# Reading a minibinder's interface with a PadR family regulator

The binder covers a surface made mostly of strands and loops on its target, a PadR family transcriptional regulator from Luedemannella.

Target sequence: MDTTQLLKGVLDLAVLAVLRDEDGYGYDILRRLRSSGLEEVGDASVYGTLRRLFQAGYLTTYVVPSEEGPHRKYYALNAAGRSQLATSGKVWRAFATTMDTILAERGATT

Starting minibinder, 78 residues: HLSKKEQAERTLALLKRRVRAGASSEEIAALILEIAALGIEKLGVEAFKFLREEMGFSPEELQEFSEKIVERYGLPDP

The predicted pose of the binder on its target:
């Protein structure tokens, strides 16, 4: 299983977590995900995730003009999105702990 | 003789005072459009965060303000 297949299972959670930290527009969110170590994530995956999360009722959007560039559509978590992040984060942490336990080498520990 | 950034900061402070005092949605929209016209993206973001996080504006209320921006400036980049 490569990094691309792992991303399919967790990208919703990663996008929710990025937006918890600060509102963002599509390319900004992509850049922040890559800077956090998800370097293989692509534009289409981020925009598809944003559409899915918005349609699920987890996001609010707004438009901000800029003197120096195009005006942008910003995404933000709403209350349901924050709740979903908390729930999914708990599930992920439990799963990650379980996987670490399973992957631990027997007899390597002293 | 204030810079655009300083003008936007003053207008954002005014927005916060007027919203806390119970200003109408028309007054709020006018102040948001004033901030938008000054073009300081970070302060525009701060205005929407204030309405959502501190004043509890609904997604529908925020959408109404965004629609006025789109009406004046056109559709945003995807």

The target's strands present Tyr62, Val63, Val64 and Tyr74, while its loops supply Asp23, Pro65, Glu67 and His71. All structures and binding effects described here come from computational prediction, not from experiments. Each round alters the working design, meaning the best design so far.

## Round 1: Leu62Phe/Pro78Tyr

Leu62, in the binder's fourth helix, grazes target Thr60, and the terminal Pro78 hydrogen-bonds through its backbone to target Tyr47. If we introduce Leu62Phe/Pro78Tyr, we see much looser predicted binding. The variant cannot be placed reliably on the target. Either aromatic ring may be too bulky, but their effects cannot be separated.

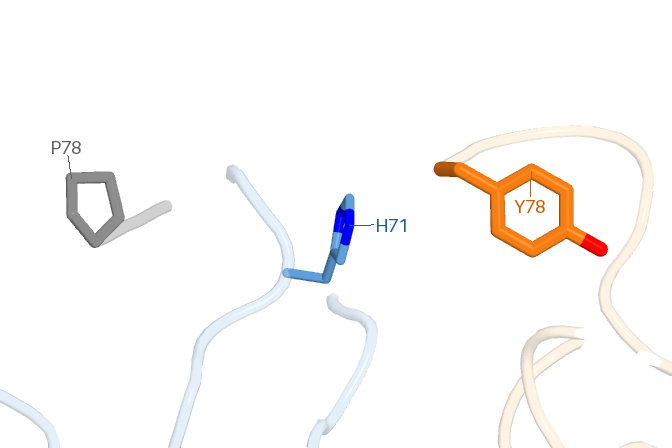
Pro78Tyr is overlaid on the earlier pose near target His71, with the old side chain gray, the new one orange and the target blue. Only one of the repeated predictions is pictured each time, with dashes for its possible hydrogen bonds; a bond that most other predictions lack is treated as absent in the text.

## Round 2: Val45Ser/Tyr73Asn

Binder Val45, in helix 3, rests against target Tyr74, and binder Tyr73, in helix 4, against target Pro65. The predicted affinity conferred by Val45Ser/Tyr73Asn falls far behind that of the working design. No dependable bound arrangement emerges. Small polar side chains probably replace this nonpolar packing poorly.

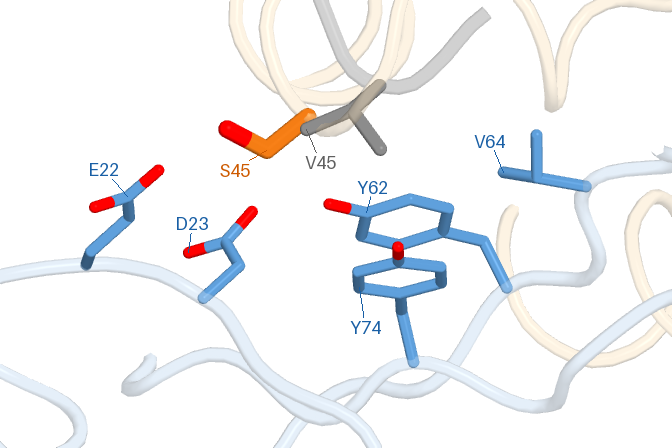
Val45Ser is overlaid on the earlier pose beside target Asp23, Tyr62, Val64 and Tyr74.

## Round 3: Phe48Leu/Pro76Arg

Phe48, in binder helix 3, meets target Tyr62. Pro76, in the binder's tail, nestles against target Val63, His71, Arg72 and Lys73. In this binder, Phe48Leu/Pro76Arg sharply reduces modelled binding. The new contacts are uncertain. Losing an aromatic ring could matter, as could bringing positive charge toward two basic target residues.

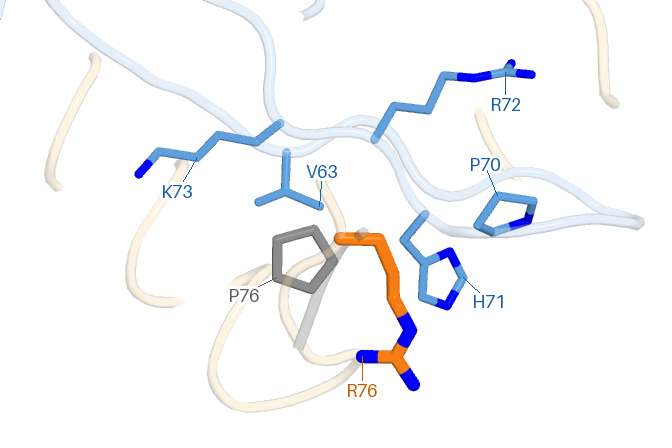
Pro76Arg is shown with target Val63, His71, Arg72 and Lys73.

## Round 4: Lys49His

Lys49, in binder helix 3, lies against target Asp23. The Lys49His variant's computed affinity appears lower than the working design's. Its position on the target is unclear. Histidine is shorter and mostly neutral, so it may suit the acidic neighbor less well.

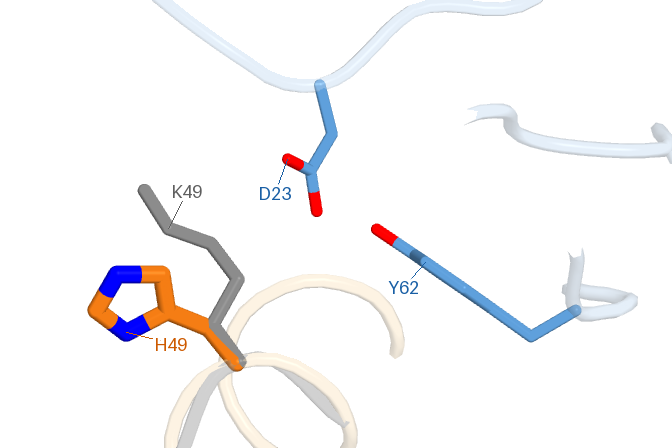
Lys49His is shown with target Asp23 and Tyr62.

## Round 5: Glu41Asp/Arg52Tyr

In binder helix 3, Glu41 touches target Val64, hydrogen-bonds to target Tyr74 and forms a salt bridge with target Arg72. Binder Arg52 forms another with target Asp23. For the Glu41Asp/Arg52Tyr variant, the interface is predicted to bind worse. No trustworthy complex results. Aspartate keeps the charge with less reach, and tyrosine is uncharged, so either bridge may suffer.

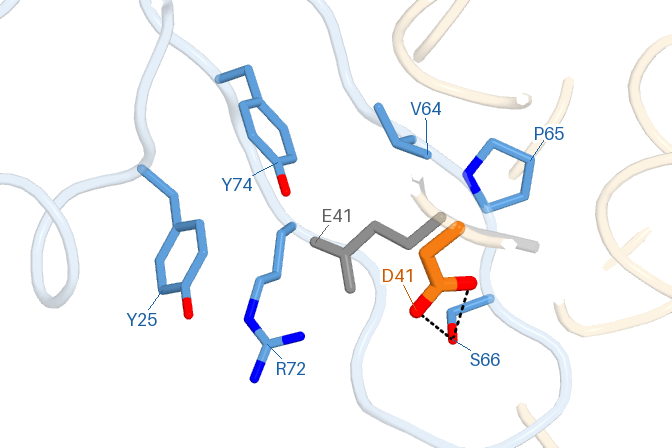
Glu41Asp is shown with target Val64, Arg72 and Tyr74.

## Round 6: Arg52Leu/Leu75Val

Binder Arg52 pairs with target Asp23, while the tail's Leu75 hydrogen-bonds through its backbone to target His71. Carrying Arg52Leu/Leu75Val, the binder is greatly impaired in predicted binding relative to the working design. Its placement is unresolved. Leucine cannot form a salt bridge, and valine, which branches next to the backbone, might reshape the tail.

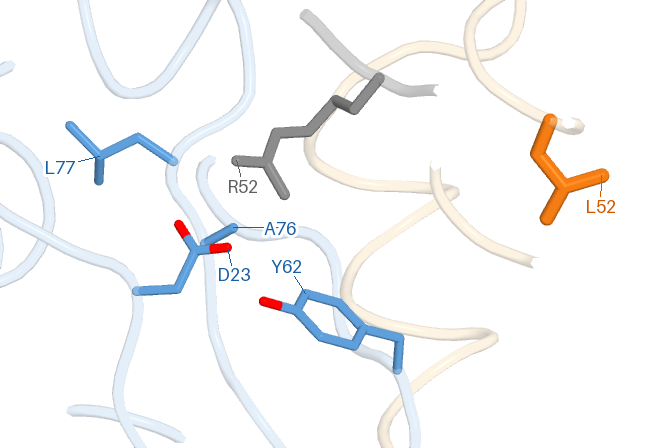
Arg52Leu is overlaid on the earlier pose near target Asp23, Tyr62 and Ala76.

## Round 7: Phe48Tyr

This substitution adds a hydroxyl to the binder ring that meets target Tyr62. If we introduce Phe48Tyr, we see far looser modelled binding. There is no reliable geometry to inspect, but the site may lack room or a hydrogen-bond partner for the hydroxyl. Even a conservative substitution can have a large effect.

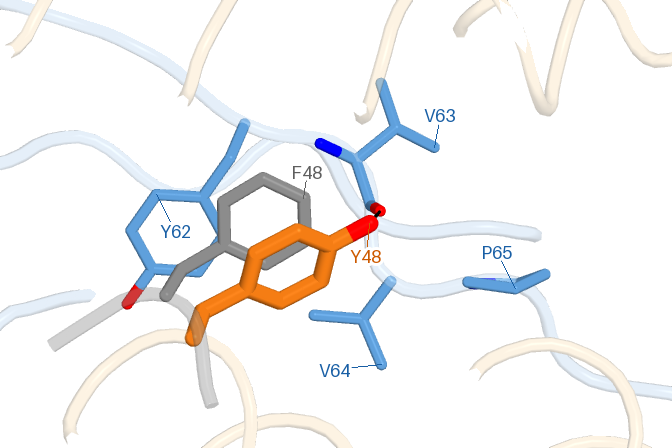
Phe48Tyr is shown with target Tyr62, Val63, Val64 and Pro65.

## Round 8: Arg52Phe/Pro76Ser

Binder Arg52 bridges to target Asp23, and binder Pro76 sits against target Val63 and His71 through Lys73. The expected affinity conferred by Arg52Phe/Pro76Ser trails the working design's by a wide margin. The variant finds no convincing placement. The lost charge, a floppier tail or both could be responsible.

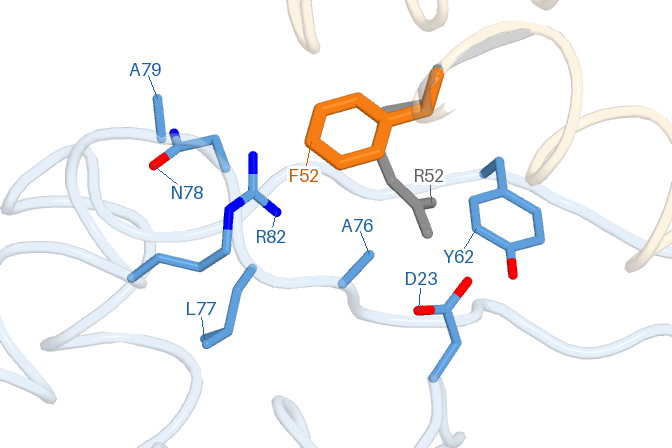
Arg52Phe is overlaid on the earlier pose near target Asp23, Tyr62 and Arg82.

## Round 9: Leu75Phe/Pro76Thr

Both binder residues meet target His71, Leu75 by a backbone hydrogen bond and Pro76 as part of its wider packing. In this binder, Leu75Phe/Pro76Thr reduces predicted binding. The contacts cannot be assigned with confidence. Proline's rigid ring may help shape the tail, though neither change is tested alone.

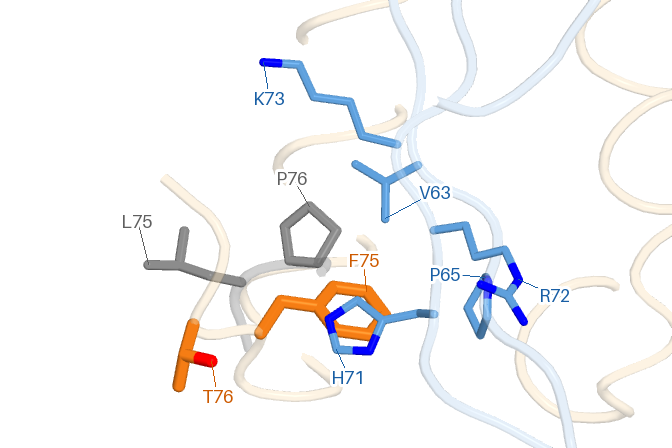
Leu75Phe/Pro76Thr is overlaid on the earlier pose beside target Val63, Pro65 and His71.

## Round 10: Ile69Lys

Ile69, in binder helix 4, covers target Val63 and Pro65. The Ile69Lys variant's computed affinity appears far lower than that of the working design, still the starting sequence. No clear binding mode emerges, plausibly because burying a charge against a nonpolar patch is costly.

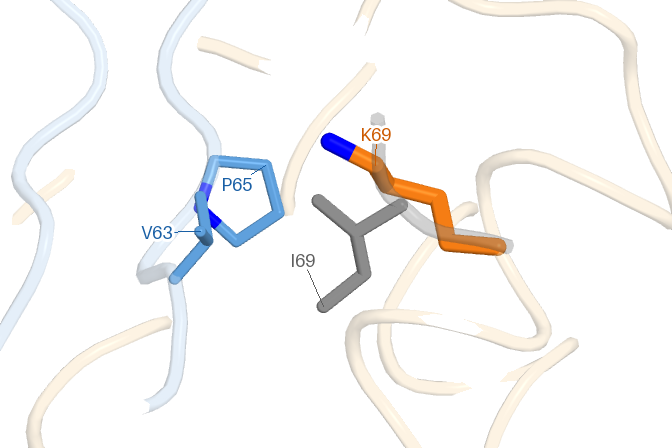
Ile69Lys is shown with target Val63 and Pro65.

## Round 11: Gly39Arg/Tyr73Phe

Gly39, in a binder loop, shares a backbone-to-backbone hydrogen bond with target Glu67, and binder Tyr73 leans on target Pro65. For the Gly39Arg/Tyr73Phe variant, the interface is predicted to bind better, and this becomes the working design.

Arg39 keeps the backbone bond, lies along target Pro65, Ser66 and Glu67, and hydrogen-bonds to the backbone of that serine. Binder Phe73 only brushes target His71, and binder Lys4 loses its salt bridge with target Glu67. Arginine's added contacts could explain the gain, but the phenylalanine may also contribute.

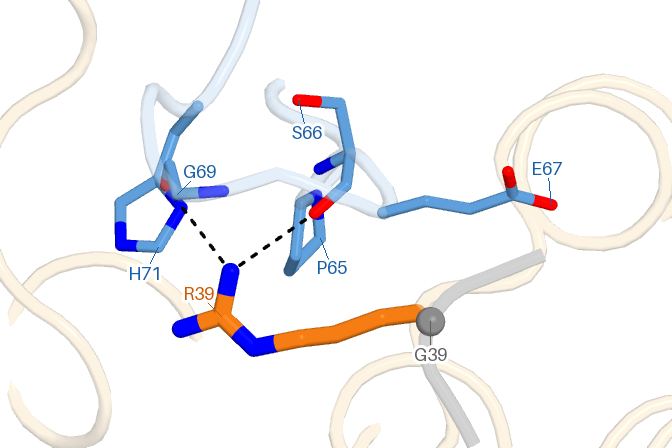
Gly39Arg is shown with target Pro65, Ser66 and Glu67.

## Round 12: Pro59Asp

Pro59, in binder helix 4, makes only glancing contact with target Thr60. Carrying Pro59Asp, the binder is greatly improved in predicted binding, and the substitution joins the working design.

Asp59 touches and hydrogen-bonds to target Asn78. Meanwhile, binder Arg39 loses its bond to the target's Ser66 backbone, and the binder's own Ser66 stops packing against target Val63. The new polar contact probably anchors this edge of the interface, and removing proline may also let the helix adjust.

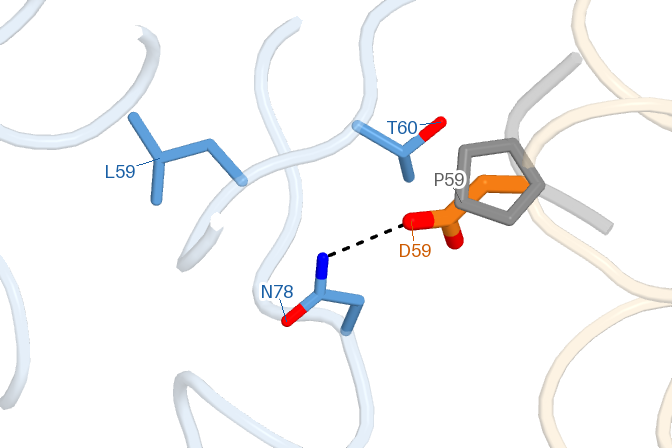
Pro59Asp is shown with target Leu59, Thr60 and Asn78.

## Round 13: Ala36Pro/Val70Thr

Binder Ala36, in helix 2, touches target Pro65, and binder Val70, in helix 4, touches target Val63. If we introduce Ala36Pro/Val70Thr, we see much looser predicted binding.

Pro36 makes no lasting contact, and Thr70 scarcely reaches target Val63. Binder Glu41 and Arg52 lose some contacts, although binder Asp59 gains a hydrogen bond to target Thr60. Proline may distort the helix, while threonine brings a hydroxyl to a nonpolar surface.

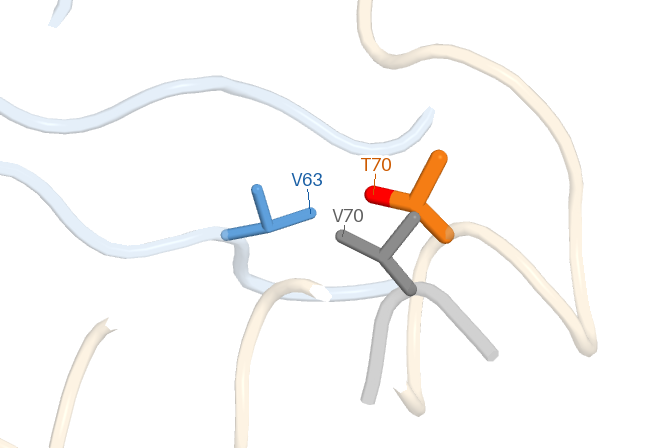
Val70Thr is shown with target Val63.

## Round 14: Ile69Val

This substitution trims one carbon from the binder side chain covering target Val63 and Pro65. The modelled affinity conferred by Ile69Val roughly equals that of the working design, which keeps isoleucine. Valine retains both contacts, suggesting that a smaller, similarly branched side chain suffices.

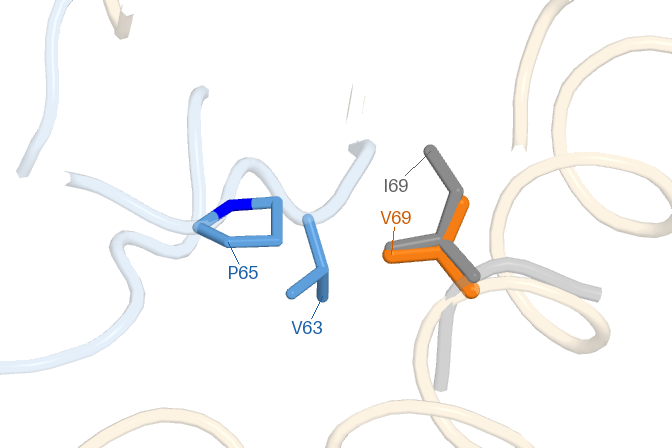
Ile69Val is shown with target Val63 and Pro65.

## Round 15: Arg39Trp

Binder Arg39 runs along target Pro65, Ser66 and Glu67. In this binder, Arg39Trp reduces predicted binding, so arginine stays. Tryptophan keeps the same partners, and the tail gains contacts with target His71. However, binder Lys49, Ile69 and Phe73 lose their packing against target Asp23, Val63 and Pro65, respectively. The bulky ring may shift how the whole binder sits.

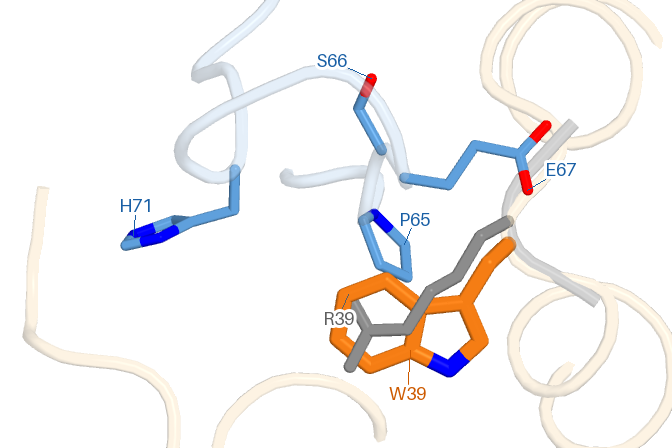
Arg39Trp is shown with target Pro65, Ser66, Glu67 and His71.

## Round 16: Glu53Gly/Ile69Leu

Glu53, in binder helix 3, forms a salt bridge with target Arg82 but sits near the like-charged target Asp23. Binder Ile69 spans target Val63 and Pro65. The Glu53Gly/Ile69Leu variant's computed affinity appears lower than the working design's.

Gly53 has no stable partner, and Leu69 reaches only target Pro65. The lost bridge, glycine's tendency to weaken helices or leucine's different branching could each contribute.

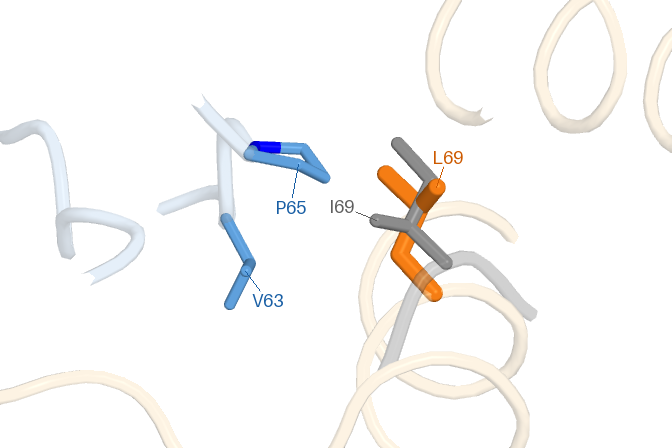
Ile69Leu is shown with target Val63 and Pro65.

## Round 17: Lys42Arg

Lys42, in binder helix 3, has no persistent contact with the target. For the Lys42Arg variant, the interface is predicted to bind about as before, and lysine stays. Arginine finds no partner either and preserves the charge, which likely explains why little changes.

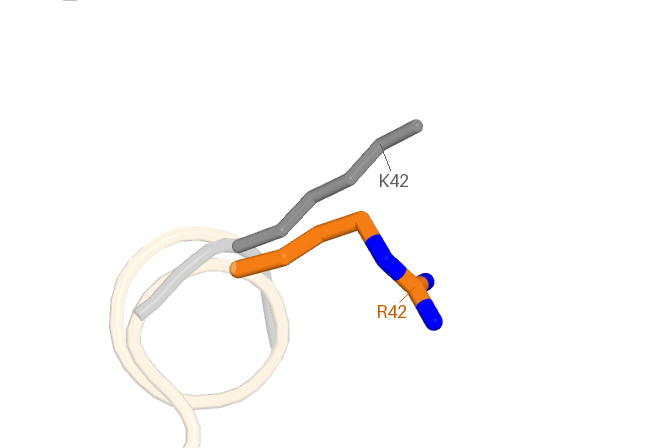
Lys42Arg is shown with no target residue close enough to draw.

## What this target wants from a binder

The best design comes from round 12 and carries Gly39Arg/Pro59Asp/Tyr73Phe. It is predicted to bind far better than the start, with a confidently modelled interface.

Final sequence: HLSKKEQAERTLALLKRRVRAGASSEEIAALILEIAALRIEKLGVEAFKFLREEMGFSDEELQEFSEKIVERFGLPDP

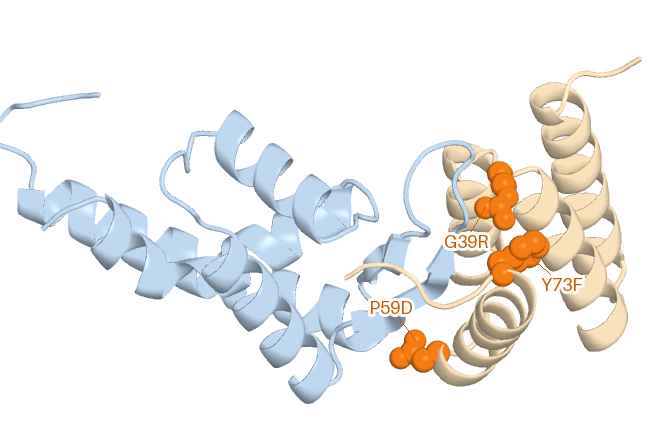
The final complex shows the target in pale blue and the binder in pale orange, with the substituted side chains as orange spheres.

The predictions favor a nonpolar center: binder Phe48 against target Tyr62, and isoleucine or valine at binder position 69 across target Val63 and Pro65. Binder Ala36, Val45, Val70, Phe73 and Pro76 extend this packing, though the evidence for them comes from paired substitutions.

Around that center, they favor matched polar groups. The clearest gain comes with binder Asp59 beside target Asn78. Arginine at binder position 39 follows the target's Pro65–Glu67 loop and fares better than tryptophan. Binder Glu41 facing target Arg72, and binder Lys49 and Arg52 facing target Asp23, also appear worth keeping, although of these only Lys49 is tested alone.

In the binder, the predictions argue against tyrosine at 48, histidine at 49 and lysine at 69. Less directly, they discourage making the packing residues polar, replacing Pro76, or putting proline at 36 or glycine at 53, both within helices.